The surface of acetolactate synthase from Roseobacteraceae that this binder covers is a set of strands bordered by loops and a helix. It offers aromatic and aliphatic side chains to pack against, backbone groups free for hydrogen bonding, and several charged residues.

Target sequence: MSVATLKYVAFGVALLATTAMAGVLDEVPAVPSGNEIYFQEILFDARDDGSRVARLRYVMPLIRQGVEFAEIEEDFFHLCIGVAVPYLATEGETVDQVIISMSDRETEFGVLDALATQYFEAFIVKDGTCIWEGF

Starting minibinder, 68 residues: RRFLDFRDWLRGLFGLSGKFSSDRKELYEQLKAQYRKRKPPEMSEEEFDEEFERFHEIAFGPSPFASQ

Here is the predicted structure of the unmutated complex.
Amino acid sequence: MSVATLKYVAFGVALLATTAMAGVLDEVPAVPSGNEIYFQEILFDARDDGSRVARLRYVMPLIRQGVEFAEIEEDFFHLCIGVAVPYLATEGETVDQVIISMSDRETEFGVLDALATQYFEAFIVKDGTCIWEGF
Amino acid sequence: RRFLDFRDWLRGLFGLSGKFSSDRKELYEQLKAQYRKRKPPEMSEEEFDEEFERFHEIAFGPSPFASQ
Repeated sequence: MSVATLKYVAFGVALLATTAMAGVLDEVPAVPSGNEIYFQEILFDARDDGSRVARLRYVMPLIRQGVEFAEIEEDFFHLCIGVAVPYLATEGETVDQVIISMSDRETEFGVLDALATQYFEAFIVKDGTCIWEGF
Repeated sequence: RRFLDFRDWLRGLFGLSGKFSSDRKELYEQLKAQYRKRKPPEMSEEEFDEEFERFHEIAFGPSPFASQ
């Protein structure tokens, strides 16, 4: 409730640019685990082999309280197929891979925060679907 | 599915301890050392090296050693 409320309601500015600038990604659907999450950011990468990657980074605060990967693994696919793929199609972006991350707190991409717990899943995107890649 | 494998621990940044270097190459090796302790006994060293490289790329982007 706390931090997410500050971001979205921007209570003093909900009627202002913050609400009008809220992207479709900020409205996160319920996920199969039932855990609360919020969207942090999307990043795009190009790998050395020319493949394109979209990274959707989420925060699930309850991970700090012991939510484990096995309990939320279906949430990743749900977000890939239900959020990432439709968003990319709407934006006209073509990617080969989608990486979904869930962190117990907001972190900077590429910087280690040893106190943060983060889980990741990678999917191959093909023909409007998500295929678990495995790593 | 590999998700159903009870050994499928290499999908997150968690359980890290100690001080980590700000040098990306040293950090890579420090992380790898901690993750090696978690390697399932049936996973070969070659498999571990490949899986850790993929994991590091997923979590942090290109390896500081890759393609160099």

At the outset, the binder's loop residues R11 and L13 form backbone hydrogen bonds with target F120 and Q118. L16, F20, L27 and F60 gather around target L112, while I58 and A59 in the second helix rest on target F120. All structures and outcomes here are computed predictions rather than measurements. Residues belong to the binder unless marked as the target's, and each trial is made from and compared with the running best, initially the starting design.

Q: What does G12F + A59V do?

A: It is predicted to be strongly deleterious and is dropped. G12 originally grazes target Q118, Y119 and F120, and A59 lies against target F120. The variant cannot be placed reliably. Crowding is plausible, but either edit could be responsible.

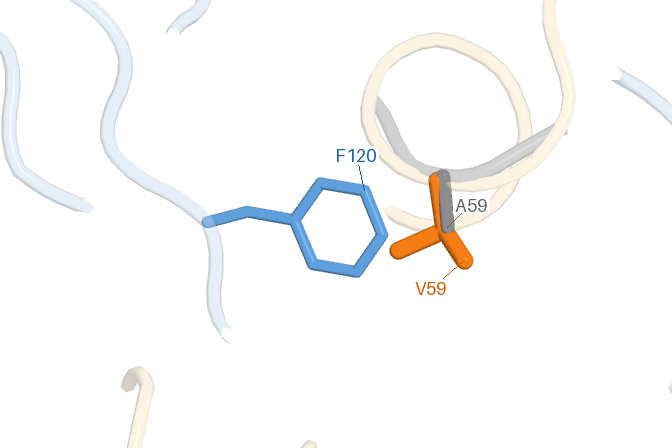
A59V beside target F120, with the old side chain gray, the new one orange and target residues blue. In every panel, a dashed line is a polar contact in that particular model; the description keeps to bonds found in a majority of the models.

Q: How does F3L + G12K + L13T + F14H fare?

A: It is predicted to impair binding severely, so the starting design stays. L13 packs against target Q118 and F120, and F14 against target T117 and Y119. More polar replacements may weaken this packing, though the new arrangement is too uncertain to show it.

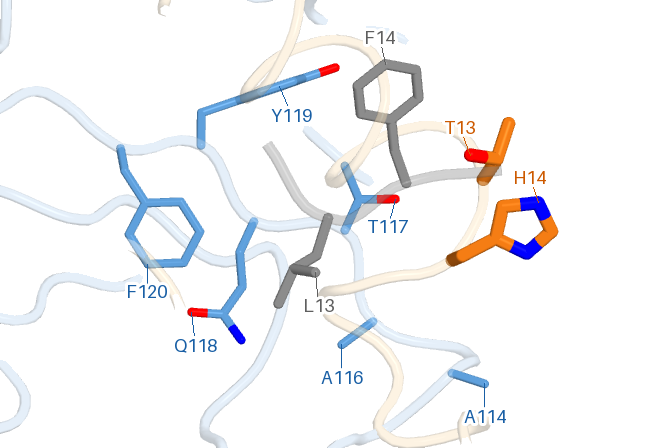
L13T + F14H, laid onto the earlier design's pose, near target T117, Q118, Y119 and F120.

Q: What about G12A + S22T + R54V + F60L?

A: This set is predicted to be deleterious and is not kept. R54 leans on target F135, F60 covers target G110 and L112, and S22 has no lasting contact. Shortening the two helix residues may cost packing, but no dependable pose emerges.

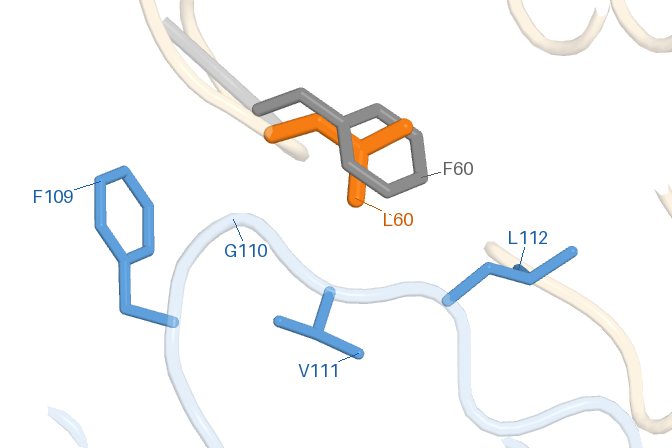
F60L beside target F109, G110, V111 and L112.

Q: What follows from F3R + G61K?

A: The pair is predicted to impair binding greatly and is discarded. F3 has no stable partner, G61 only brushes target R55 and F109, and the variant's placement is uncertain. The contacts do not explain the loss.

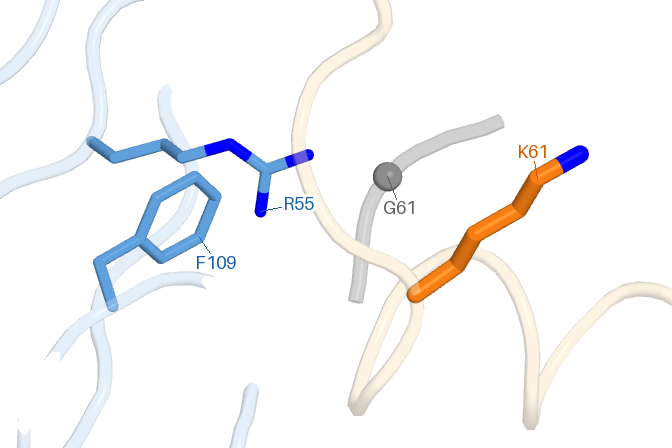
G61K near target R55 and F109.

Q: How does D5R + L10R compare?

A: It is predicted to improve binding and becomes the running best. Position 5 remains unengaged, and position 10 trades a faint touch on target F135 for one on target G134. Elsewhere, R54 gains a hydrogen bond to target Q97, while F14 leaves target Y119. Added positive charge may suit target E73, E121 and E133, although neither new arginine forms a salt bridge here.

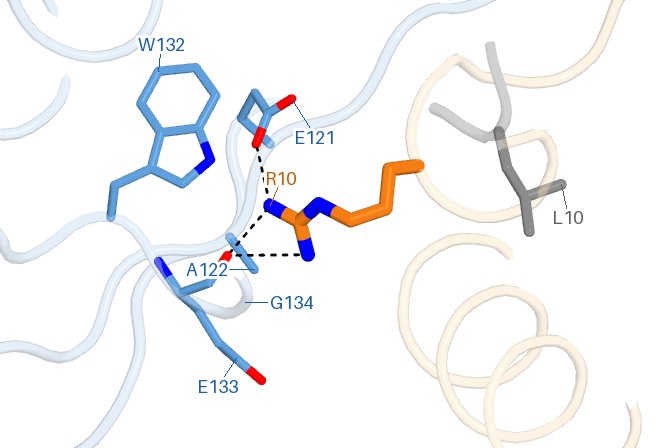
L10R near target E121, W132, E133 and G134.

Q: What happens with L13V + F55L?

A: These edits are predicted to be highly deleterious and are set aside. Both original residues contact target F120, and L13 also holds target Q118. Smaller side chains may cover the strand poorly, though the variant has no trustworthy pose to inspect.

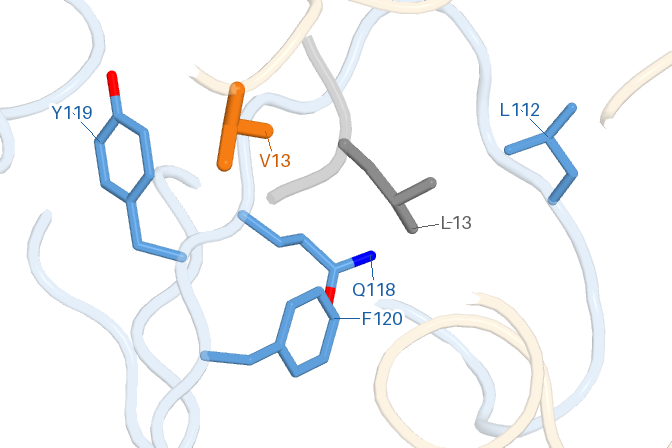
L13V, laid onto the earlier design's pose, with target L112, Q118, Y119 and F120.

Q: What is the effect of L4R + R11F + E51F + H56W?

A: The combination is predicted to be beneficial, and all four edits carry forward. R11 has only glancing contacts by now, whereas F11 bonds to the backbone of target F120 and packs against target F120 and F135. F51 newly meets target F135, R4 skims it, and W56 stays unengaged. L13 also gains target L112, and F14 regains target Y119. An aromatic cluster is a likely contributor, though no edit is isolated.

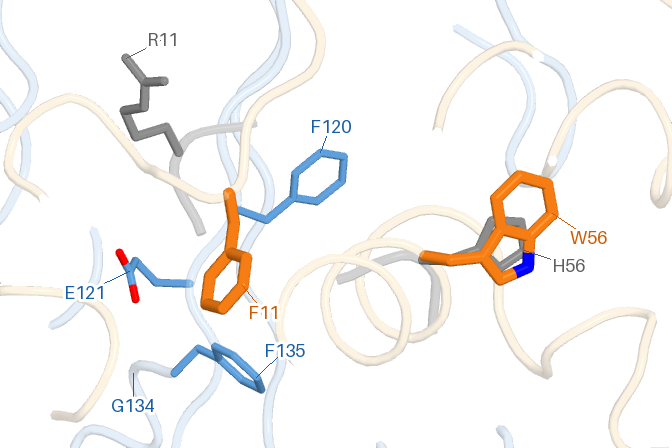
R11F + H56W, shown with target F120, E121, G134 and F135.

Q: Where does F3L + E50R + R54S + E57L lead?

A: It is predicted to impair binding, and the running best stands. S54 gives up the arginine's hydrogen bond to target Q97, salt bridge with target E133 and packing on target F135. L57 keeps its backbone bond to target R55 but cannot form the salt bridge with target R47. Contacts at positions 3 and 50 are unchanged, which suggests that the lost polar pairings matter.

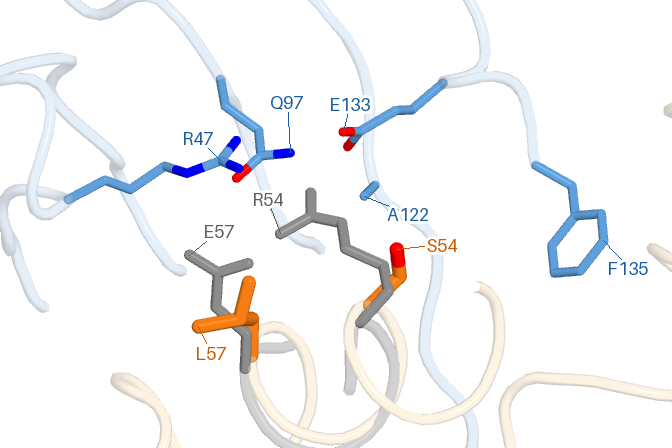
R54S + E57L near target R47, Q97, E133 and F135.

Q: What does F6Y + G12T bring?

A: The pair is predicted to improve binding and is adopted. T12 packs against target F69 and Y119, where glycine only skirted the strand, and Y6 picks up a light touch on target F135. These gains may outweigh L13 slipping off target L112 and F14 off target Y119.

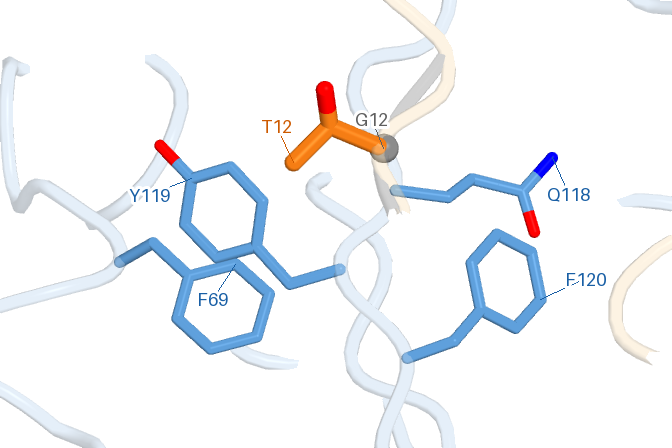
G12T among target F69, Q118, Y119 and F120.

Q: How does R5M + A59Y turn out?

A: It is predicted to be strongly deleterious and is rejected. R5 by now packs against target F135 and bonds to its backbone, while M5 does neither. Y59 adds a hydrogen bond to target Q118, but F11 loses its backbone bond to target F120, and R10 loses target F69 and a salt bridge with target E73. A local gain appears to come at the loop's expense.

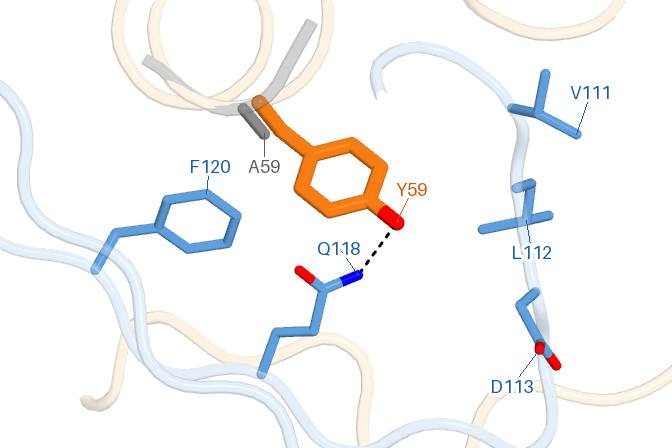
A59Y near target L112, Q118 and F120.

Q: And F3Y + T12Y + L27F + I58V?

A: These are predicted to impair binding sharply, and none is kept. Position 3 loses target W132, position 12 loses target F69, and the shorter V58 no longer reaches target A122. F27 retains target L112, but L16 and F20 leave target A114. The scattered packing losses probably add up.

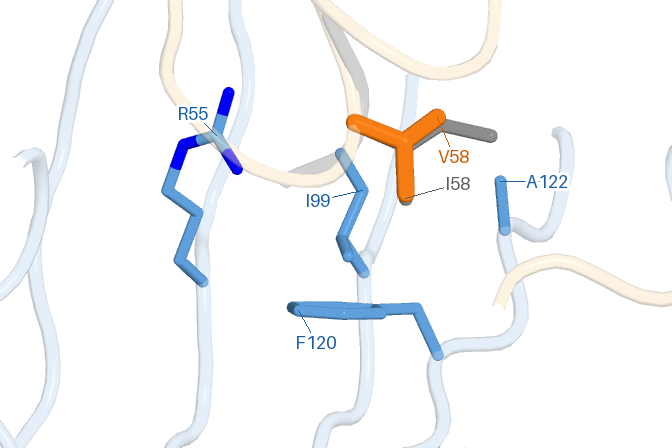
I58V with target R55, I99, F120 and A122.

Q: What comes of M43V + E47W + F51T + R54E?

A: The set is predicted to be highly deleterious and goes no further. Reversing the charge at position 54 creates a salt bridge with target R47, but forfeits the bond to target Q97 and puts an acid beside target E133. T51 still meets target F135, while positions 43 and 47 lose their faint contact with it. Both repulsion and the lost aromatic ring could contribute.

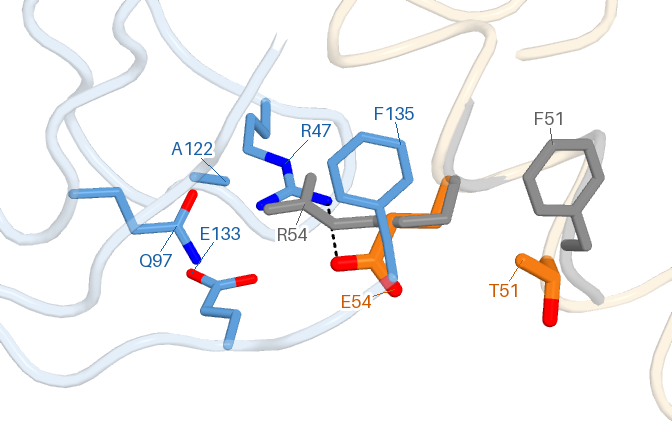
R54E + F51T near target R47, Q97, E133 and F135.

Q: How does L13F + E47G + F51A + P62Y perform?

A: It is predicted to impair binding heavily, leaving the running best unchanged. F13 adds contact with target L112, but F11 loses both its packing and its backbone bond with target F120. A51 falls short of target F135, and positions 47 and 62 shed marginal contacts. The aromatic cluster seems disturbed.

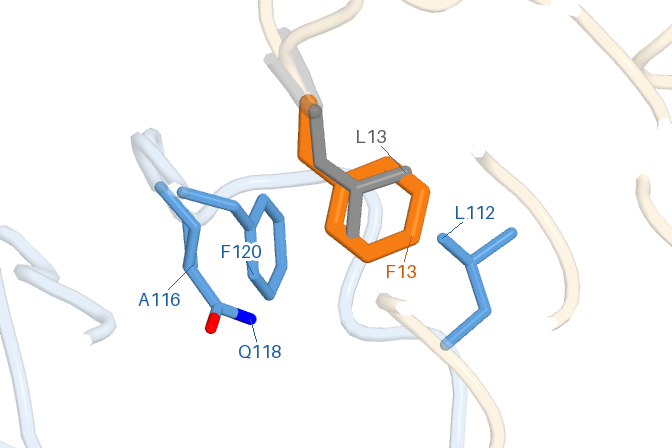
L13F beside target L112, A116, Q118 and F120.

Q: What results from R10A + F11V + E47D + R54V?

A: This variant is predicted to be strongly deleterious and is dropped. A10 loses target F69, A70 and E73, V11 shifts from target F120 and F135 to target F69, and V54 trades its polar partners for target F135. D47 makes no lasting contact. New salt bridges from R7 to target E73 and E121 apparently cannot compensate.

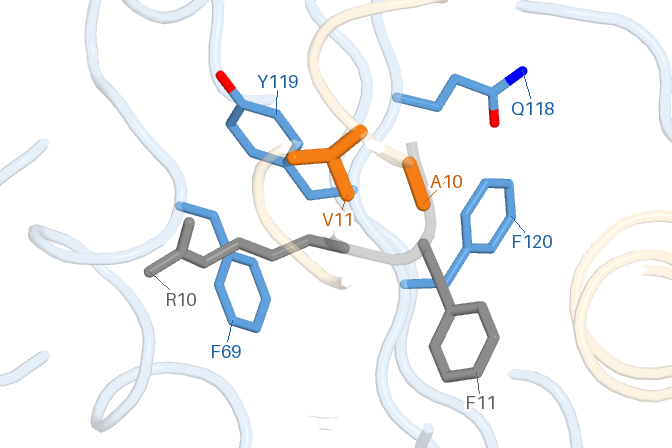
F11V + R10A, with the old binder laid onto the new pose, near target F69, Q118, Y119 and F120.

Q: What about R5W + F14Q?

A: The pair is predicted to be neutral and is not taken up. W5 loses the backbone bond and packing with target F135, while Q14 settles against target T117, which F14 only grazed. The two effects may cancel.

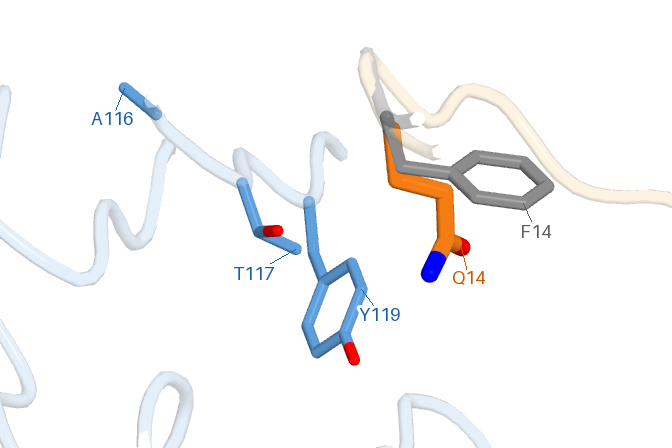
F14Q beside target A116, T117 and Y119.

Q: What does F3L + W9M + F14G + E29L do?

A: It is predicted to be beneficial and becomes the running best. L3 eases off target W132 as R2 moves onto it, G14 lightly touches target A116 and T117, and positions 9 and 29 remain unengaged. L13 regains target L112, although it and F55 leave target F120. Glycine may let the loop settle differently, but the contacts give no clear explanation.

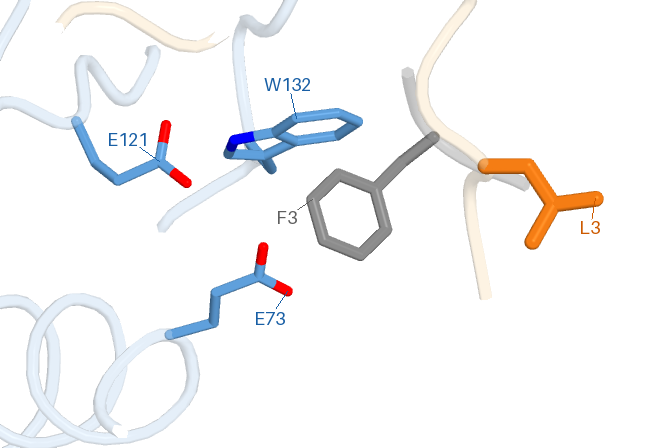
F3L near target E73, E121 and W132.

Q: How does L3R + R10A + F11V + R54V fare?

A: It is predicted to impair binding greatly and is discarded. A10 loses the salt bridge with target E73, V54 loses target Q97 and E133, and R3 finds no partner. V11 keeps the backbone bond to target F120 but no longer packs on target F120 or F135. R4 and R5 also lose contacts, and R7 again pairs with target E73 and E121, seemingly without making up the difference.

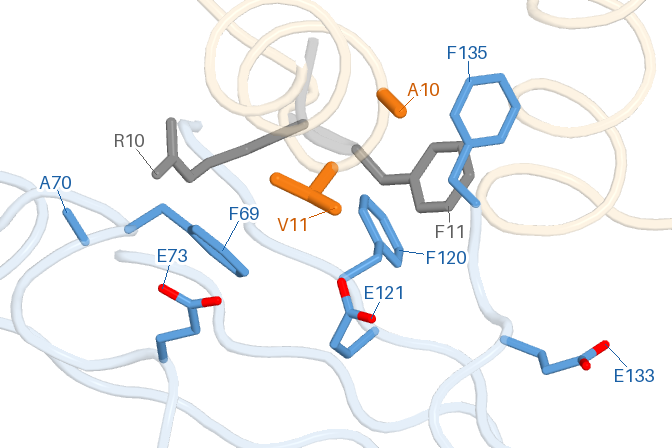
F11V + R10A with target F69, E73, F120 and F135.

The overall best design comes from the F3L + W9M + F14G + E29L trial and is predicted to bind far better than the start. It also carries D5R + L10R, L4R + R11F + E51F + H56W, and F6Y + G12T.

Final sequence: RRLRRYRDMRFTLGGLSGKFSSDRKELYLQLKAQYRKRKPPEMSEEEFDEFFERFWEIAFGPSPFASQ

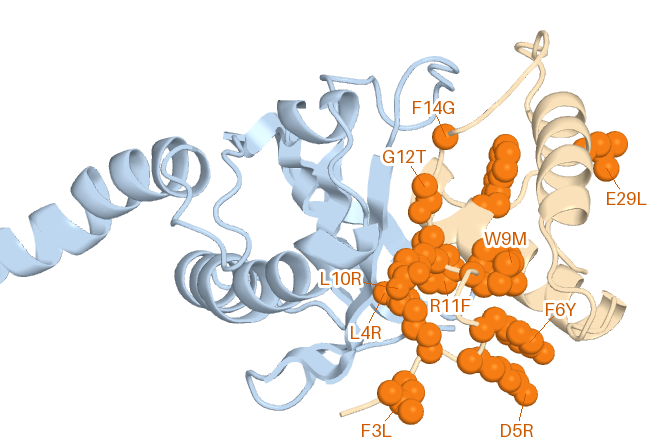
The final complex, with the target pale blue, the binder pale orange and side chains that differ from the start as orange spheres.

The predictions favor a binder whose loop bonds to the backbone of target Q118, F120 and F135 through positions 13, 11 and 5. They favor leucine at 13, threonine at 12 against target Y119, and phenylalanines at 11 and 51 around target F135. Hydrophobic L16, F20, L27 and F60 cover target L112, while I58 and a small A59 sit on target F120. Around this core, the preferred charges are arginines at 4 and 10 for target E73, arginine at 54 for target Q97 and E133, and glutamate at 57 for target R47. Position 14 needs no aromatic ring.

The predictions disfavor variants that enlarge A59, replace L13 or R54, or shrink R10, F11 or F51, even when new contacts appear elsewhere. Because every trial combines edits, each of these preferences for a single position remains an inference.